# Minibinder variants against a SEC-C domain-containing protein

The target is a SEC-C domain-containing protein from Gammaproteobacteria.

Target sequence: MQYFDLPELSNNLLEKLGVEDLQKIPVHPEPSAKPLNCLNNVIAYIEKYGGSVQFGWIFSCLGNISIKMTAHAVVKMPDNSLVCVTPNEYRTGLLKFAPDSSVETLIKHNFLPTKFVPLISDQSLSEYIAIEVEQDKLRMENHGVVAQSDLNQFQMRASLLYPAILSLAKKYTGRNDQCYCGSGKKNKKCCG

Starting binder sequence: MILELTEEPLSLEEVRRILRRVDIRQRGRSVTPSGIALFDLVLRDRRTGEPVRFGVATYAPMTAREIIRLFRRHPEHLQNFLNAAKRALLAARQ

Structure prediction before any mutation:
Amino acid sequence: MQYFDLPELSNNLLEKLGVEDLQKIPVHPEPSAKPLNCLNNVIAYIEKYGGSVQFGWIFSCLGNISIKMTAHAVVKMPDNSLVCVTPNEYRTGLLKFAPDSSVETLIKHNFLPTKFVPLISDQSLSEYIAIEVEQDKLRMENHGVVAQSDLNQFQMRASLLYPAILSLAKKYTGRNDQCYCGSGKKNKKCCG
Amino acid sequence: MILELTEEPLSLEEVRRILRRVDIRQRGRSVTPSGIALFDLVLRDRRTGEPVRFGVATYAPMTAREIIRLFRRHPEHLQNFLNAAKRALLAARQ
């Protein structure tokens, strides 16, 4: 199952996620900036150009059935504007970002957490999310490294749930919704 | 023998003792389709040459040298990897 970039958020979804201030901010990484390294990229940028660290969340979807909130760090410029200085996965010039300074209290060993929010009530989805939470906790506790055998066990446990998760994704994806596979096409023109 | 084949998990003290007597080297590296880097590492006893192999998945841009330094500075993290290797060796003995 693959997470993809969050489409346009409805007010109902923003409320459910507890998000008050979702912004589209520019992405301007330095040539030396590394993906998956946002806090270090921000610190390096601030040392050179000034500003301060702004913590918050970026978002991805698993169909219409859950949201992955990934803790992220960006630069707050002296004029209070926000800029992302990390190469983004989707290679767009804009990042959907919700500021949340409380993220700082959740950091372990310079790693930022992930939060998983179910959009439906389902036992298989709850079990799938529990596996992802366990994996994220292990990653953070071990300085970003995980035993390959532990990764394989997480993947095997998750694979037993894939048929149920796929069925849920299909059930909760309408014909005119973005396809649950992450293609960017409408469901009716892709898997639906 | 680097890993004694007993039912008891390795203590942190035992891991520290192992670290003092081994070299750690990269045997290989690959990347999964999802972008996770997988390192194939080997501990070798300096006296006997005995190997213990284990895999490390990374979620950050790290080199093998940085991973090895992490394990030497934070042996509690290596403890998990060595106990997984020990369990696999015990299972293979049956």

All structures and binding effects described here are computed predictions, not measurements.

## Round 1: F81V

Predicted binding after F81V is far better than that of the starting design, and the variant becomes the baseline. In binder helix 3, valine rests against target Val146 and Ala147, as phenylalanine does. The smaller side chain may let the helix settle more comfortably against this target strand. Other contacts shift: binder Thr58 replaces Val56 against target Val145, and binder Arg27 gains a hydrogen bond to target Gln148.

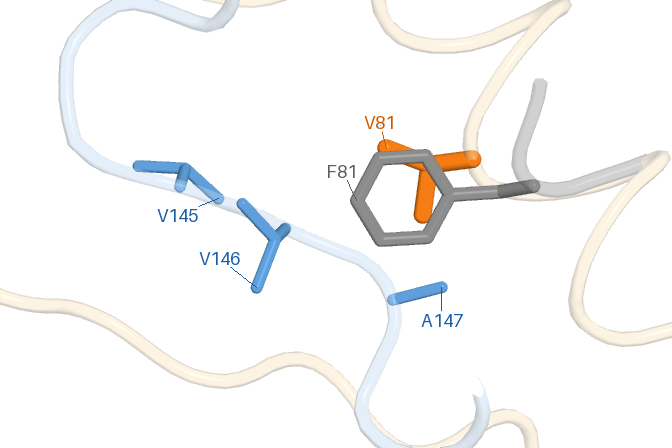
F81V, with the old side chain in gray, the new one in orange, and target Val145, Val146 and Ala147 in blue. In every panel, a dashed line is a polar contact in that particular model; the text goes by what most predictions agree on, which may be fewer bonds.

## Round 2: E66W and A88H

E66W with A88H versus the baseline gives a large predicted advantage to the baseline. Beforehand, Glu66 in binder helix 2 has no stable target contact, and Ala88 in helix 3 only grazes target Ser149. The variant cannot be placed reliably on the target, so contacts do not explain the loss or single out either bulky replacement.

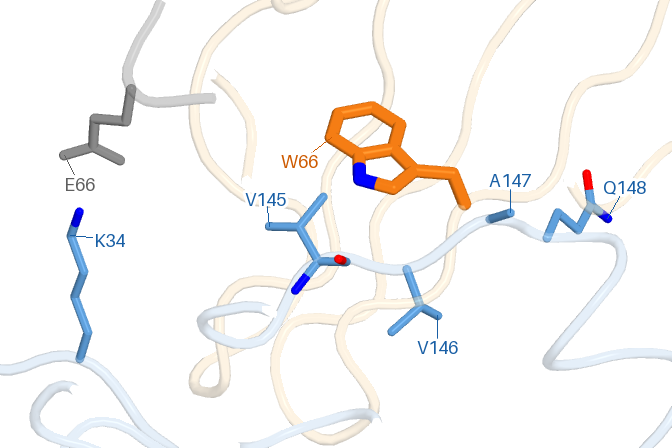
E66W, overlaid on the baseline pose, with target Lys34 and Val145 through Gln148.

## Round 3: A60S

Built from the baseline, the A60S variant is predicted to bind neither more strongly nor more weakly, and is not kept. Both side chains at this binder loop position lie against target Phe111, and the added hydroxyl finds no target partner. Binder Val81 loses contact with target Val146 at no evident cost.

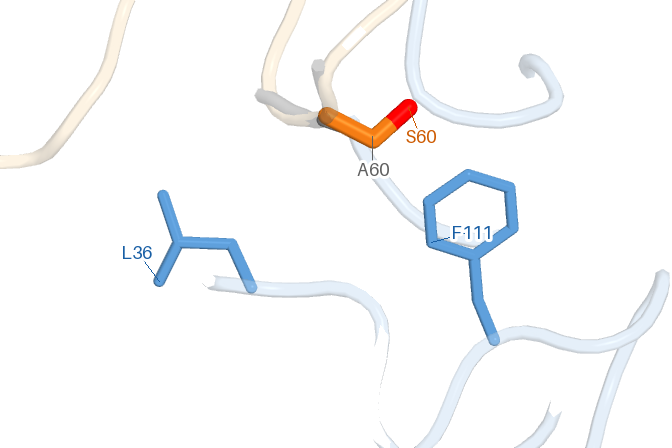
A60S with target Leu36 and Phe111.

## Round 4: D40Q and A85T

The variant carrying D40Q and A85T shows improved predicted binding and becomes the baseline. In binder strand 2, Asp40 has no persistent target contact, whereas the longer, neutral Gln40 hydrogen-bonds to target Gln148. Binder residue 85 in helix 3 stays peripheral, brushing target Ser149. Binder Asn80 gains a hydrogen bond to target Asn142, while Arg27 loses its bond to target Gln148. The glutamine is a plausible contributor, but neither mutation is tested alone.

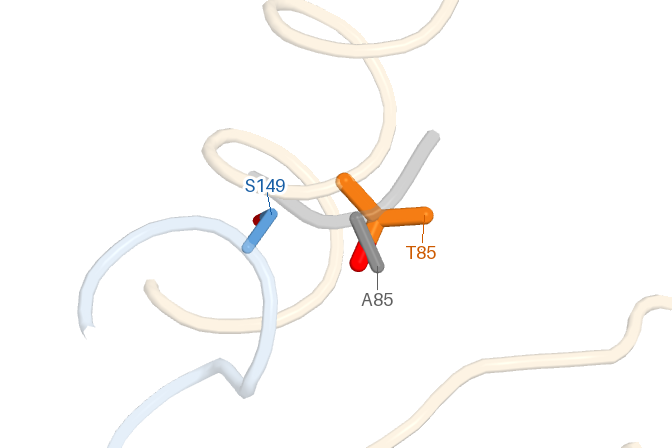
A85T with target Ser149.

## Round 5: G35L and V81L

Modelled binding after G35L and V81L is far worse than that of the baseline. Gly35 in binder strand 2 only skims target Leu36, while Leu35 reaches target Leu151. Binder Leu81 keeps valine's contact with target Ala147 and adds Val146. However, the hydrogen bonds from binder Asn80 to target Asn142 and from the binder Ala84 backbone to target Ser149 disappear, suggesting that added bulk at one or both sites displaces helix 3.

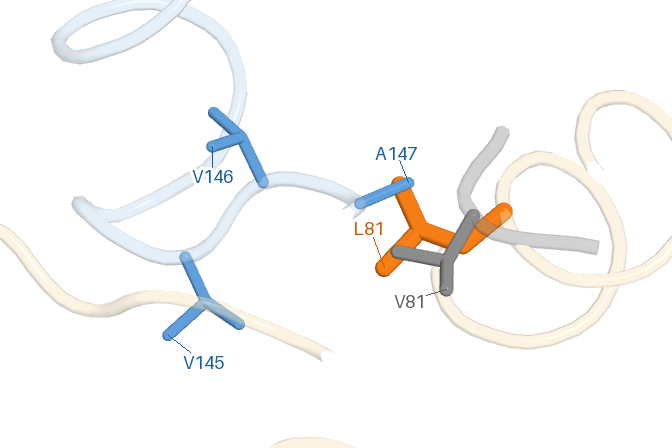
V81L with target Val145, Val146 and Ala147.

## Round 6: A57G and Y59D

A57G with Y59D versus the baseline is a predicted tie, so the baseline stays. Gly57 in binder strand 3 keeps the backbone hydrogen bond with target Val146 but loses alanine's contact with target Leu151. In the adjoining binder loop, Tyr59 hydrogen-bonds to target Gln135 and the Gly144 backbone and leans on Arg139 and Val146; aspartate makes only glancing contacts. Binder Thr58 may compensate by bonding to the target Gly144 backbone and meeting Val145.

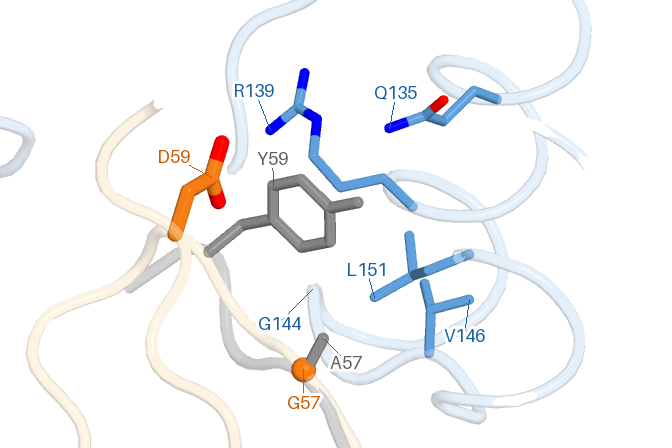
Y59D and A57G with target Gln135, Arg139, Gly144, Val146 and Leu151.

## Round 7: N80E and V81M

Adding N80E and V81M to the baseline yields a weaker predicted binder. In helix 3, Glu80 loses the asparagine's hydrogen bond to target Asn142, and Met81 spreads beyond target Ala147 to Val145 and Val146. Binder Leu38 and Ala57 lose their contacts with target Gln148 and Leu151, respectively. The missing amide, crowding by methionine, or both could account for the decline.

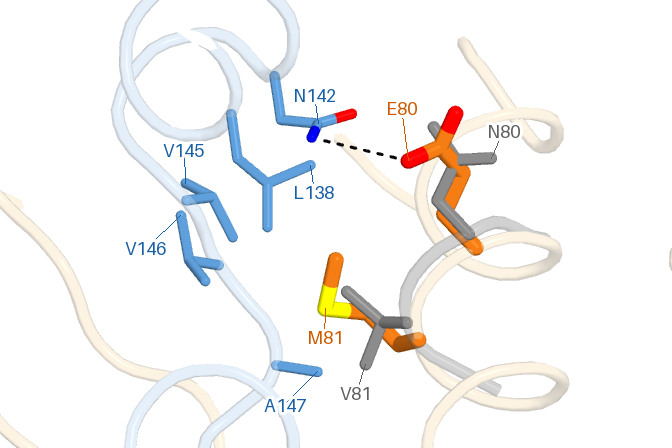
V81M and N80E with target Leu138, Asn142 and Val145 through Ala147.

## Round 8: P61D and H77P

The variant carrying P61D and H77P shows essentially unchanged predicted binding and is set aside. Pro61 in the binder loop sits against target Lys34 and Asn37, whereas Asp61 forms no lasting contact, despite a charge complementary to lysine. In binder helix 3, Pro77 retains histidine's packing against target Asn142 and His143, so the imidazole ring appears dispensable.

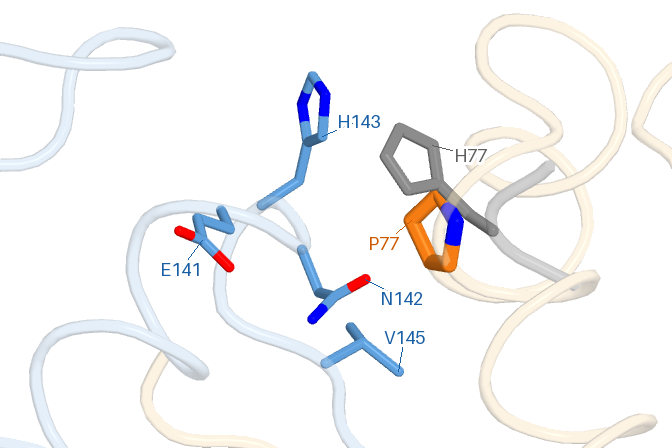
H77P with target Glu141, Asn142, His143 and Val145.

## Round 9: P61Y and V81I

Computed binding after P61Y and V81I is on par with that of the baseline, which is retained. Binder Tyr61 preserves proline's contacts with target Lys34 and Asn37, and binder Ile81 touches target Val146 as well as Ala147. Binder Tyr59 releases target Gln135 and Arg139, while Thr58 engages target Gly144 and Val145. Isoleucine shares valine's branching at the beta carbon, which may suit this site, although the paired mutation clouds the comparison.

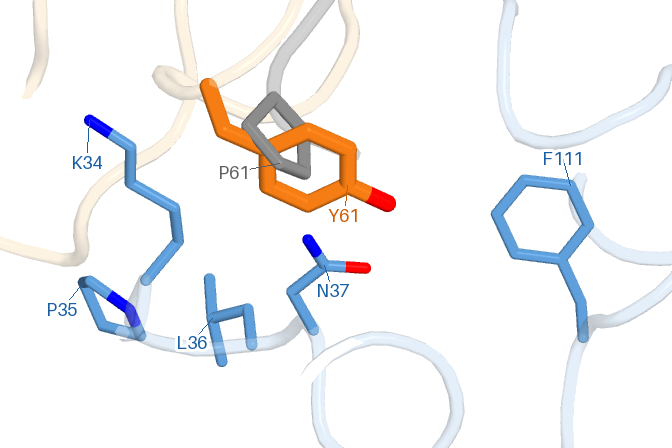
P61Y with target Lys34 through Asn37 and Phe111.

## Round 10: L38S and I67M

L38S with I67M versus the baseline gives the predicted advantage to the baseline. In binder strand 2, Ser38 trades leucine's packing against target Gln148 for a hydrogen bond, and binder Gln40 loses its own bond to that residue. Met67 in binder helix 2 contacts target Val145, as isoleucine does, but binder Val56 no longer does. The serine's bond may not repay these losses, though the two mutations cannot be separated.

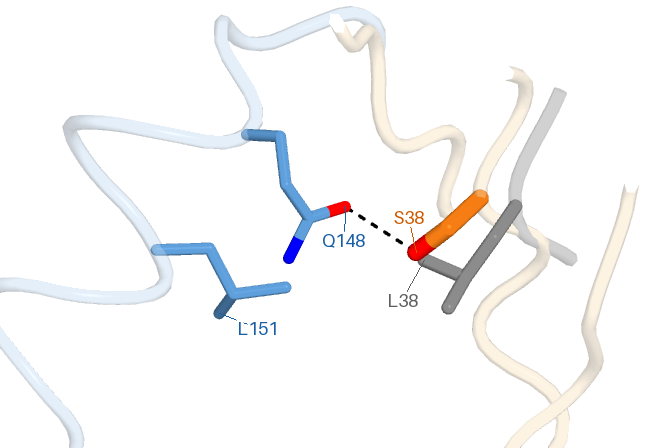
L38S with target Gln148 and Leu151.

## Round 11: P61I and A88L

Built from the baseline, the variant with P61I and A88L is expected to be the weaker binder. Binder Ile61 only brushes target Lys34, Pro35 and Leu36, giving up proline's firmer contacts. Binder Leu88, like alanine, scarcely reaches target Ser149, and the binder Ala84 backbone loses its bond to that serine. Round 8 tolerates similar losses, so the contacts do not fully explain this result.

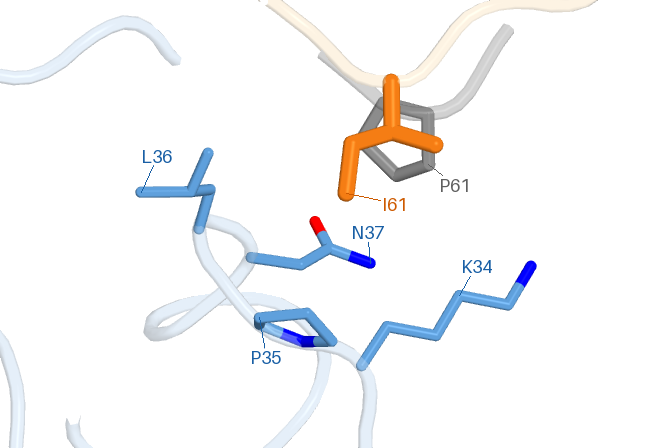
P61I with target Lys34, Pro35, Leu36 and Asn37.

## Round 12: A57G and Y59T

The variant carrying A57G and Y59T shows about the same predicted binding as the baseline and is not adopted. Binder Gly57 again keeps its backbone bond with target Val146, while Thr59 gives up the tyrosine's hydrogen bonds and packing. As in round 6, binder Thr58 engages target Gly144 and Val145, consistent with compensation along the strand.

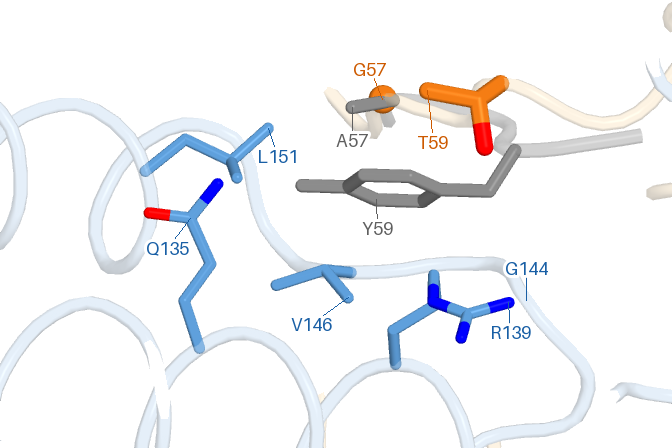
Y59T and A57G with target Gln135, Arg139, Gly144, Val146 and Leu151.

## Round 13: A84G

Predicted binding after A84G is level with that of the baseline, so alanine stays. This position in binder helix 3 hydrogen-bonds to target Ser149 through its backbone, which glycine also supplies. Without the methyl group, binder Asn80 and Val81 gain packing against target Asn142 and Val146, respectively, with no net benefit.

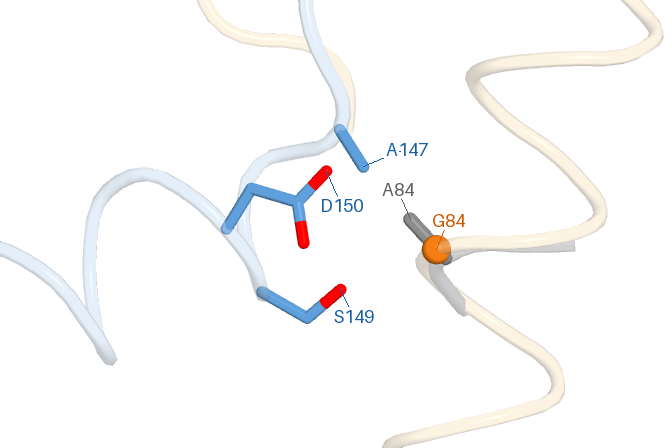
A84G with target Ala147, Ser149 and Asp150.

## Round 14: T58V

T58V versus the baseline gives the predicted advantage to the variant, which becomes the baseline. Thr58 in binder strand 3 only grazes target Gly144 and Val145, whereas Val58 packs against Val145. Replacing a hydroxyl with a methyl preserves the strand-friendly branched shape and probably suits this nonpolar neighbor better. The gain comes despite binder Leu38 losing contact with target Gln148.

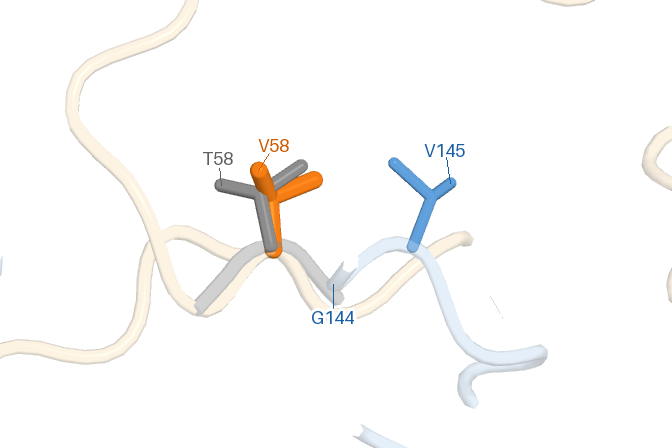
T58V with target Gly144 and Val145.

## Round 15: L70K and H77V

Adding L70K and H77V to the baseline yields a stronger predicted binder, and both are kept. Leu70 in binder helix 2 contacts target His143 and Val145; Lys70 leaves Val145 but stays against His143 and hydrogen-bonds to it. Binder Val77 retains packing with target Asn142 and His143, reaches Val145, and bonds to Asn142 through its own backbone. The mutations may be complementary, with valine covering the nonpolar surface that lysine vacates, but neither can be credited alone.

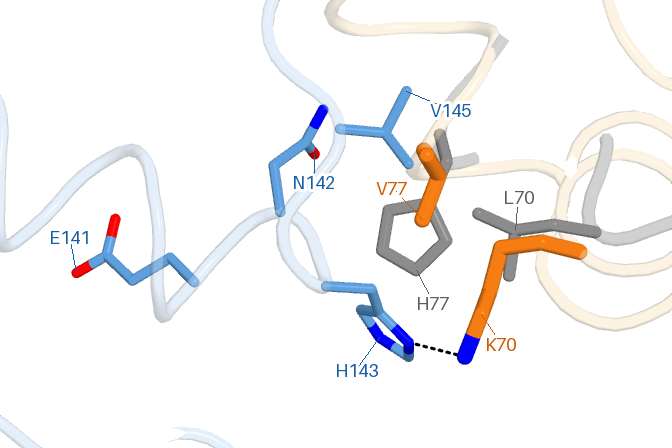
H77V and L70K with target Glu141, Asn142, His143 and Val145.

## Final design: D40Q, T58V, L70K, H77V, F81V and A85T

The round 15 variant is the best overall, with a confidently modelled interface and far better predicted binding than the starting design.

Final binder sequence: MILELTEEPLSLEEVRRILRRVDIRQRGRSVTPSGIALFQLVLRDRRTGEPVRFGVAVYAPMTAREIIRKFRRHPEVLQNVLNATKRALLAARQ

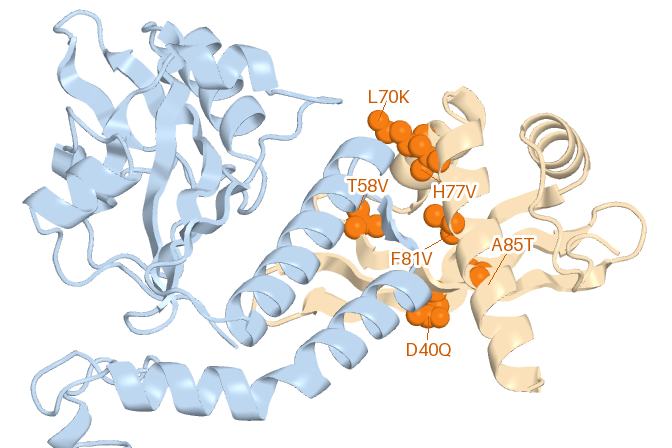
The final complex, with the target in pale blue, the binder in pale orange, and side chains that differ from the start as orange spheres.

The predictions favor a binder that pairs its backbone with target Gly144, Val146 and Gln148, here through Tyr59, Ala57 and Gly55, and surrounds target Val145 with nonpolar side chains, here Val56, Phe71 and Val77. Valines at binder positions 81 and 58 have the clearest support, since each helps as a single mutation, although the Val58 contact is not evident in the final model.

Around this center, paired mutations favor polar side chains long enough to hydrogen-bond: binder Gln40 to target Gln148, Lys70 to target His143, and Asn80 to target Asn142. Binder helix 3 also holds target Ser149 through the Ala84 backbone and target Asp150 through an Arg87 salt bridge. Binder loop positions 59 to 61 accept several replacements without gain.

The predictions argue against phenylalanine at binder position 81. Less certainly, because the evidence comes from pairs, they disfavor leucine or methionine there, bulky residues at 35, 66 and 88, glutamate at 80, isoleucine at 61, and serine at 38 with methionine at 67. Along this target strand, a compact fit appears to matter more than additional contact.